Side-chain swaps in a minibinder against a purine nucleoside phosphorylase

A protein surface that mixes charged and nonpolar side chains poses a chemical problem: a partner has to displace water from it without leaving polar groups stranded. The site considered here, on purine nucleoside phosphorylase from Eubacteriales, is such a surface, with glutamates and arginines lying among aliphatic residues on helices and nearby loops. The binder is an 86-residue minibinder that meets it with two helices. All structures are computed, and every effect on binding is a prediction drawn from those models, not a measurement.

Target sequence: MEWEWVKEGQAYLRLNWGEQVEAGFSSREGGVSTGAFASLNLGLHVGDEAAAVLVNRERWLGVWGAGRRDAVVGEQVHGTEVVWVTDAEAGRGSGELGSALPGVDGLLTQSSLGLMAFFADCTPLYFYDPTIRAVALAHAGWRGTAGKIALRVLAALAERGGKAGDVRVAVGPSIGPCCYEVDERVAAHFRREFSETPFLQATRPGHYRLDLWRANLETLVGAGVWRSRIATAGLCTSCQPEHFYSHRRDGVPTGRMAAWIRLKTRESEDRGQIRGRRQEVRGQKGRNRAGGSRQYEP

Starting binder sequence: GGSSAENAAIARELQADYDAVLAQYEKSQVKLAQLKAEYRRLRRQGKAQSARGRKVASQIRGVRRQLRGLAEYMEMTVARMEAVRQ

In the starting model, the binder's first helix forms salt bridges from E13 to target R68 and R69, from D17 to target R68, and from K27 to target E49. Binder D17 also rests against target L54, and binder Q24 against target E49 and A51. On the second helix, Q66 lies against target V32 and T34 and hydrogen bonds to the V32 backbone, E72 pairs with target R59, and Y73 covers target V55 and E58. Each trial makes one swap in the template, meaning the best binder so far, and is compared with it.

Trial 1 is Q24N. Once this swap is in the sequence, predicted affinity is far lower. The glutamine reaches from the first helix to target E49 and A51, whereas the asparagine variant cannot be placed reliably on the target. Asparagine keeps the amide but is one methylene shorter, so it plausibly offers too little nonpolar surface to this spot.

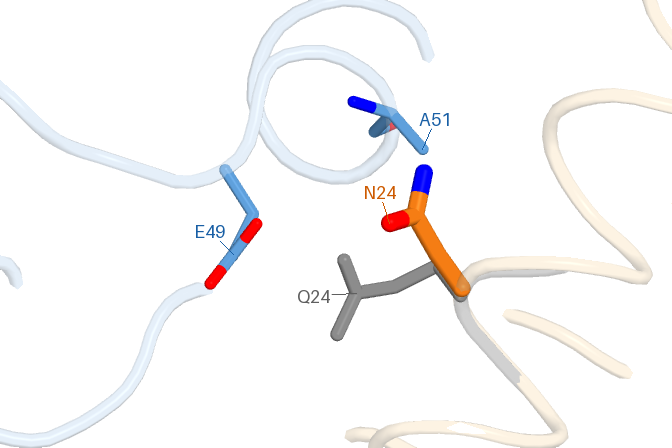
Q24N overlaid on the template's pose, with the old side chain in gray, the new one in orange, and target E49 and A51 in blue. Here and below, any dashes link polar atoms that lie close in one sampled model; the text follows the consensus of the predictions, so the two can differ.

Trial 2 is Q24R. If arginine is introduced here, the computed verdict for binding is a large impairment. A salt bridge to target E49 is conceivable, yet no dependable binding pose emerges to replace the glutamine's contacts. A long, charged side chain may be hard to accommodate against the small methyl group of target A51.

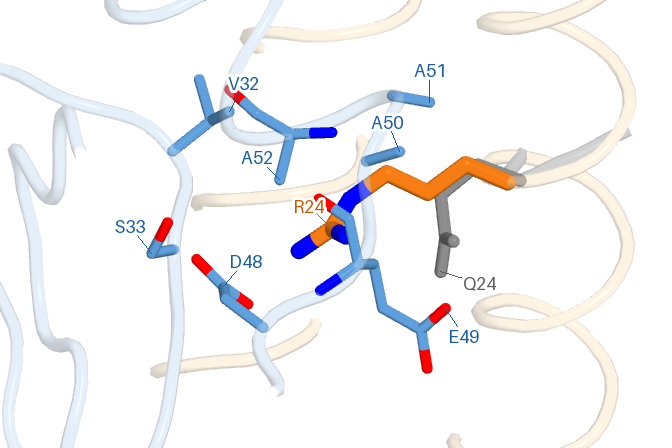
Q24R overlaid on the template's pose, near target V32, S33 and the stretch from D48 to A52.

Trial 3 is E13Y, also on the first helix. Predicted binding of the target deteriorates sharply after this swap. The glutamate pairs with target R68 and R69, and with tyrosine the model loses confidence in where the binder sits. An aromatic ring can stack against arginine, but here it apparently cannot stand in for a negative charge.

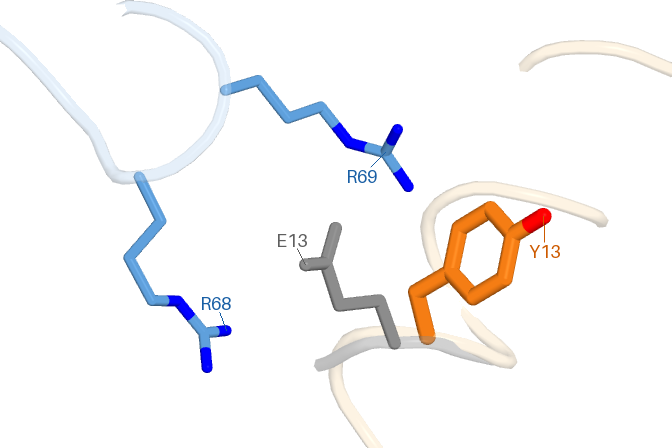
E13Y overlaid on the template's pose, beside target R68 and R69.

Trial 4 is Y25L. The modeled complex suggests that this swap leaves binding essentially unchanged. Neither tyrosine nor leucine at this first-helix position holds a consistent contact with the target, which fits the neutral result, although the binder does shift its pose. The swap is not kept.

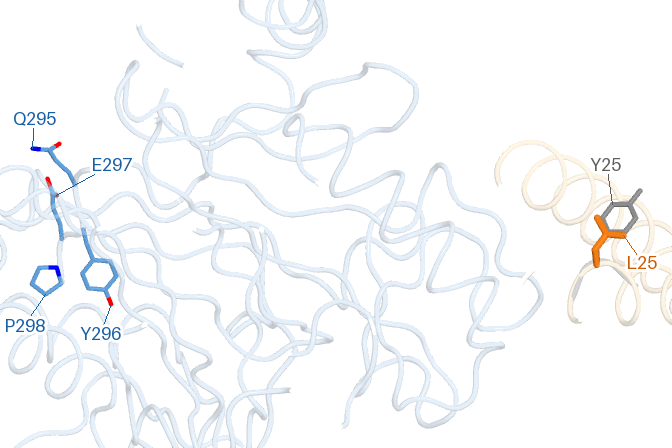
Y25L, shown with target Q295, Y296, E297 and P298.

Trial 5 is A83P, near the end of the second helix. This variant is predicted to bind the target far worse. The alanine has no lasting target contact, and the proline variant has no well-defined placement, so lost contacts do not explain the result. Proline lacks the backbone NH that a helix needs and may distort this end of the binder.

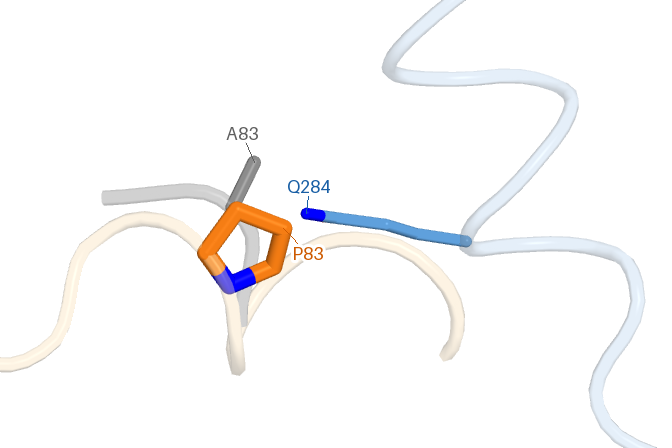
A83P overlaid on the template's pose, with target Q284.

Trial 6 is A71L. With leucine at this second-helix position, expected affinity is about the same. The pose moves, but the larger side chain finds no stable partner on the target, just as the alanine has none. The template keeps its alanine.

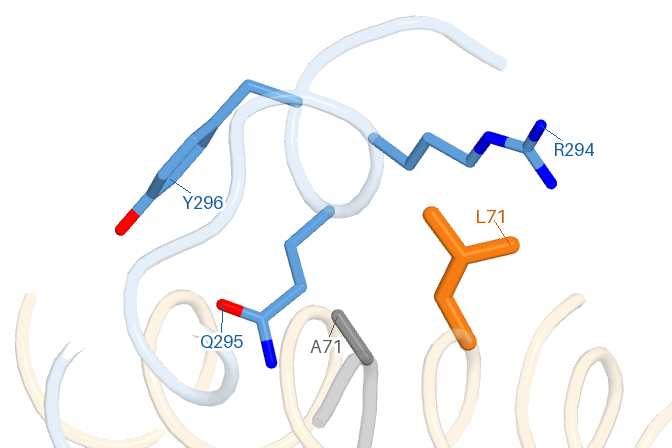
A71L, shown with target R294, Q295 and Y296.

Trial 7 is E82W. If tryptophan is introduced here, the prediction for binding is impairment. The glutamate, late in the second helix, does not regularly touch the target, and the variant's position on the target is uncertain. The contacts offer no explanation, though trading a soluble, helix-friendly residue for a bulky ring may affect the binder itself.

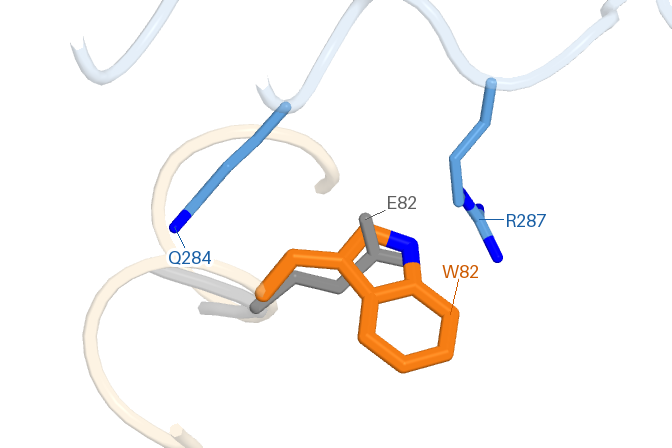
E82W overlaid on the template's pose, with target Q284 and R287.

Trial 8 is E13Q. Modeled binding deteriorates greatly after this swap. Glutamine has nearly the shape of glutamate but cannot form its salt bridges to target R68 and R69, and the variant yields no trustworthy pose. Taken with E13Y, this points to the negative charge as the important feature of position 13.

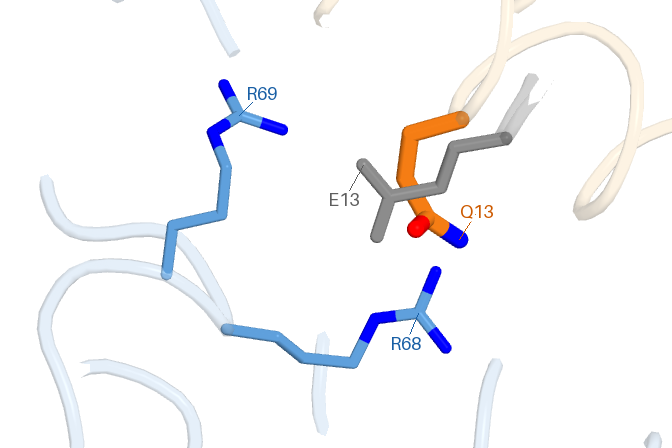
E13Q, shown with target R68 and R69.

Trial 9 is Y25F. The modeling suggests that this swap loosens binding relative to the template. Only a hydroxyl is removed, from a residue with no persistent target contact, yet the binder is no longer placed with confidence. Leucine also lacks that hydroxyl and is tolerated, so a need for it cannot be the reason, and the result remains unexplained.

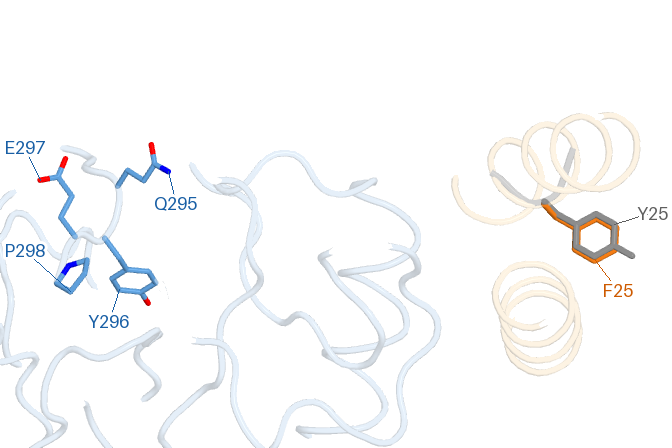
Y25F, shown with target Q295, Y296, E297 and P298.

Trial 10 is A71M. This variant is expected to bind the target worse. The alanine has no regular contact to lose, and the methionine variant does not settle into a reliable pose. Because the similarly sized leucine is neutral here, neither bulk alone nor the contacts account for the decline. The starting design is still the template.

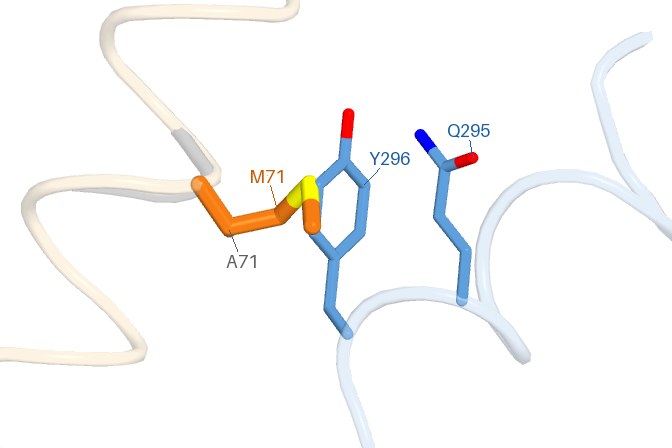
A71M overlaid on the template's pose, with target Q295 and Y296.

Trial 11 is Q24L. Once this swap is in the sequence, predicted affinity is far higher. Leucine retains the glutamine's contacts with target E49 and A51 and adds target A52. The pose also adjusts, bringing binder L70 against target V32. A branched hydrocarbon probably suits the two alanine methyls and the aliphatic stem of E49 better than a polar group does, a reading that also fits the asparagine and arginine results. The Q24L variant becomes the template.

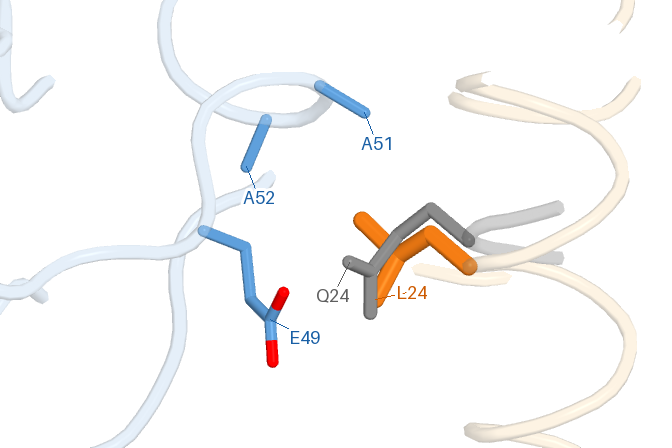
Q24L, shown with target E49, A51 and A52.

Trial 12 is D17W. If tryptophan is introduced at this first-helix position, the computed verdict for binding is impairment. In the template, the aspartate forms a salt bridge with target R68, while the tryptophan lies against target E58 and R68 with no charge pairing. Contact between a large ring and these charged side chains seems not to repay the lost bridge, and D17 stays.

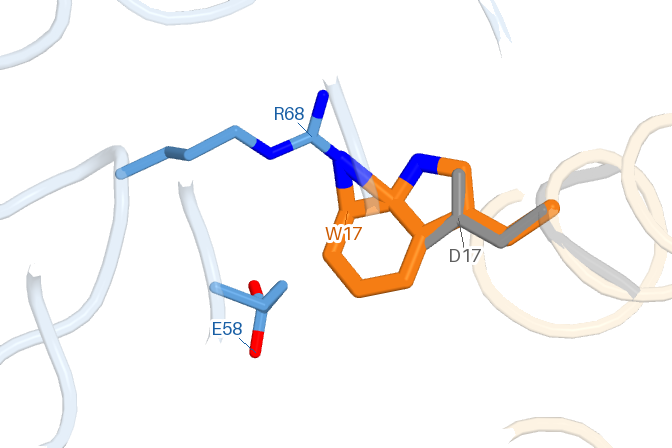
D17W with target E58 and R68, the template binder overlaid on the variant's pose.

Trial 13 is R80L, on the second helix. Predicted binding remains comparable after this swap. The template's arginine makes a salt bridge with target E58. In the variant the pose changes, the leucine meets target R278, and binder M76 gains contact with target V281 and R282. The new packing may roughly offset the lost charge pair. The swap is not carried forward.

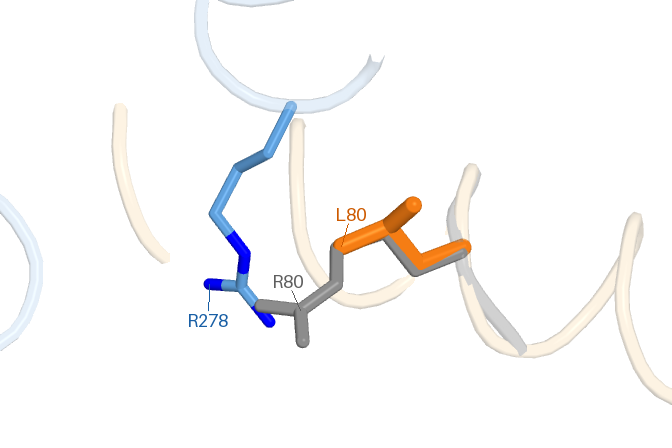
R80L with target R278, the template binder overlaid on the variant's pose.

Trial 14 is Y73F. The modeled complex suggests that this swap tightens binding relative to the template. The tyrosine, on the second helix, sits against target V55 and E58, and phenylalanine keeps both while also reaching target L54. Without a hydroxyl that needs water or a hydrogen-bond partner, the ring can presumably settle more fully onto the leucine and valine. The template now carries Q24L and Y73F.

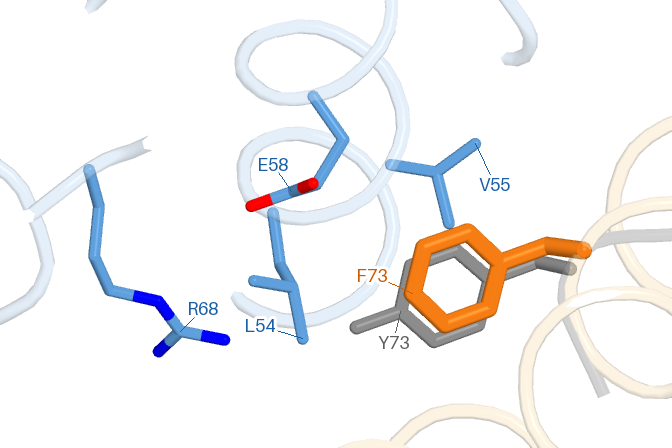
Y73F, shown with target L54, V55, E58 and R68.

Trial 15 is F73N. This variant is predicted to bind the target far worse. Asparagine still touches target V55 and makes a hydrogen bond to target E58, but it gives up the ring's packing against target L54 and E58. Binder D17 loses its contact with target L54 as well. The hydrogen bond appears to be a poor exchange for broad nonpolar cover, and F73 stays.

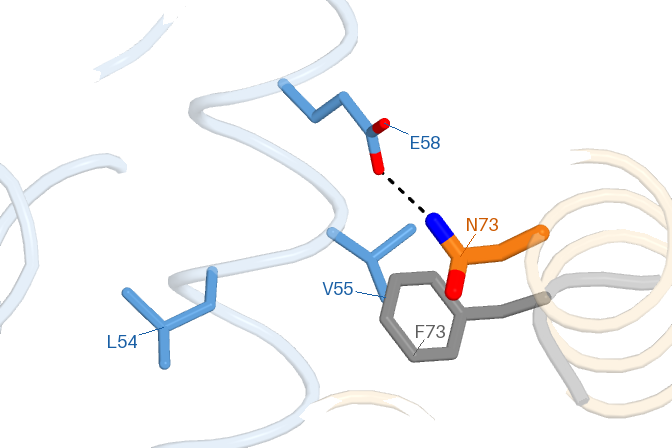
F73N, shown with target L54, V55 and E58.

The best design overall is the template from trial 14, with Q24L and Y73F. Its interface is modeled with confidence, and it is predicted to bind far better than the start.

Final binder sequence: GGSSAENAAIARELQADYDAVLALYEKSQVKLAQLKAEYRRLRRQGKAQSARGRKVASQIRGVRRQLRGLAEFMEMTVARMEAVRQ

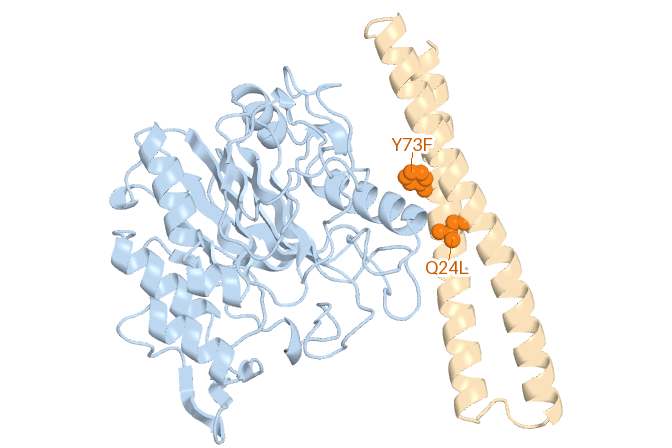
The whole final complex, with the target in pale blue, the binder in pale orange, and the side chains from Q24L and Y73F as orange spheres.

For this target, the predictions favor nonpolar side chains over the nonpolar patches. At binder position 24 that means leucine against target A51, A52 and E49, in preference to glutamine and especially to asparagine or arginine. At position 73 it means an aromatic ring over target L54, V55 and E58, with phenylalanine ahead of tyrosine and asparagine far behind phenylalanine. Binder V21 on target V55 and binder L70 on target V32 extend this packing in the final model, though neither is varied here.

The predictions also favor acidic residues facing the target's arginines. In the final model, binder E13 pairs with target R69 and rests against R68, while binder D17 pairs with target R68 and touches L54. Binder K27 and E72 bridge to target E49 and R59, respectively, and binder Q66 hydrogen bonds to the backbone of target V32, although no swap tests their contributions. The changes to avoid are removing the charge at 13 or 17, placing polar side chains at 24 or a small polar one at 73, and putting proline at 83 in the second helix. Hydrophobic swaps at positions 25, 71, 80 and 82 bring no predicted gain.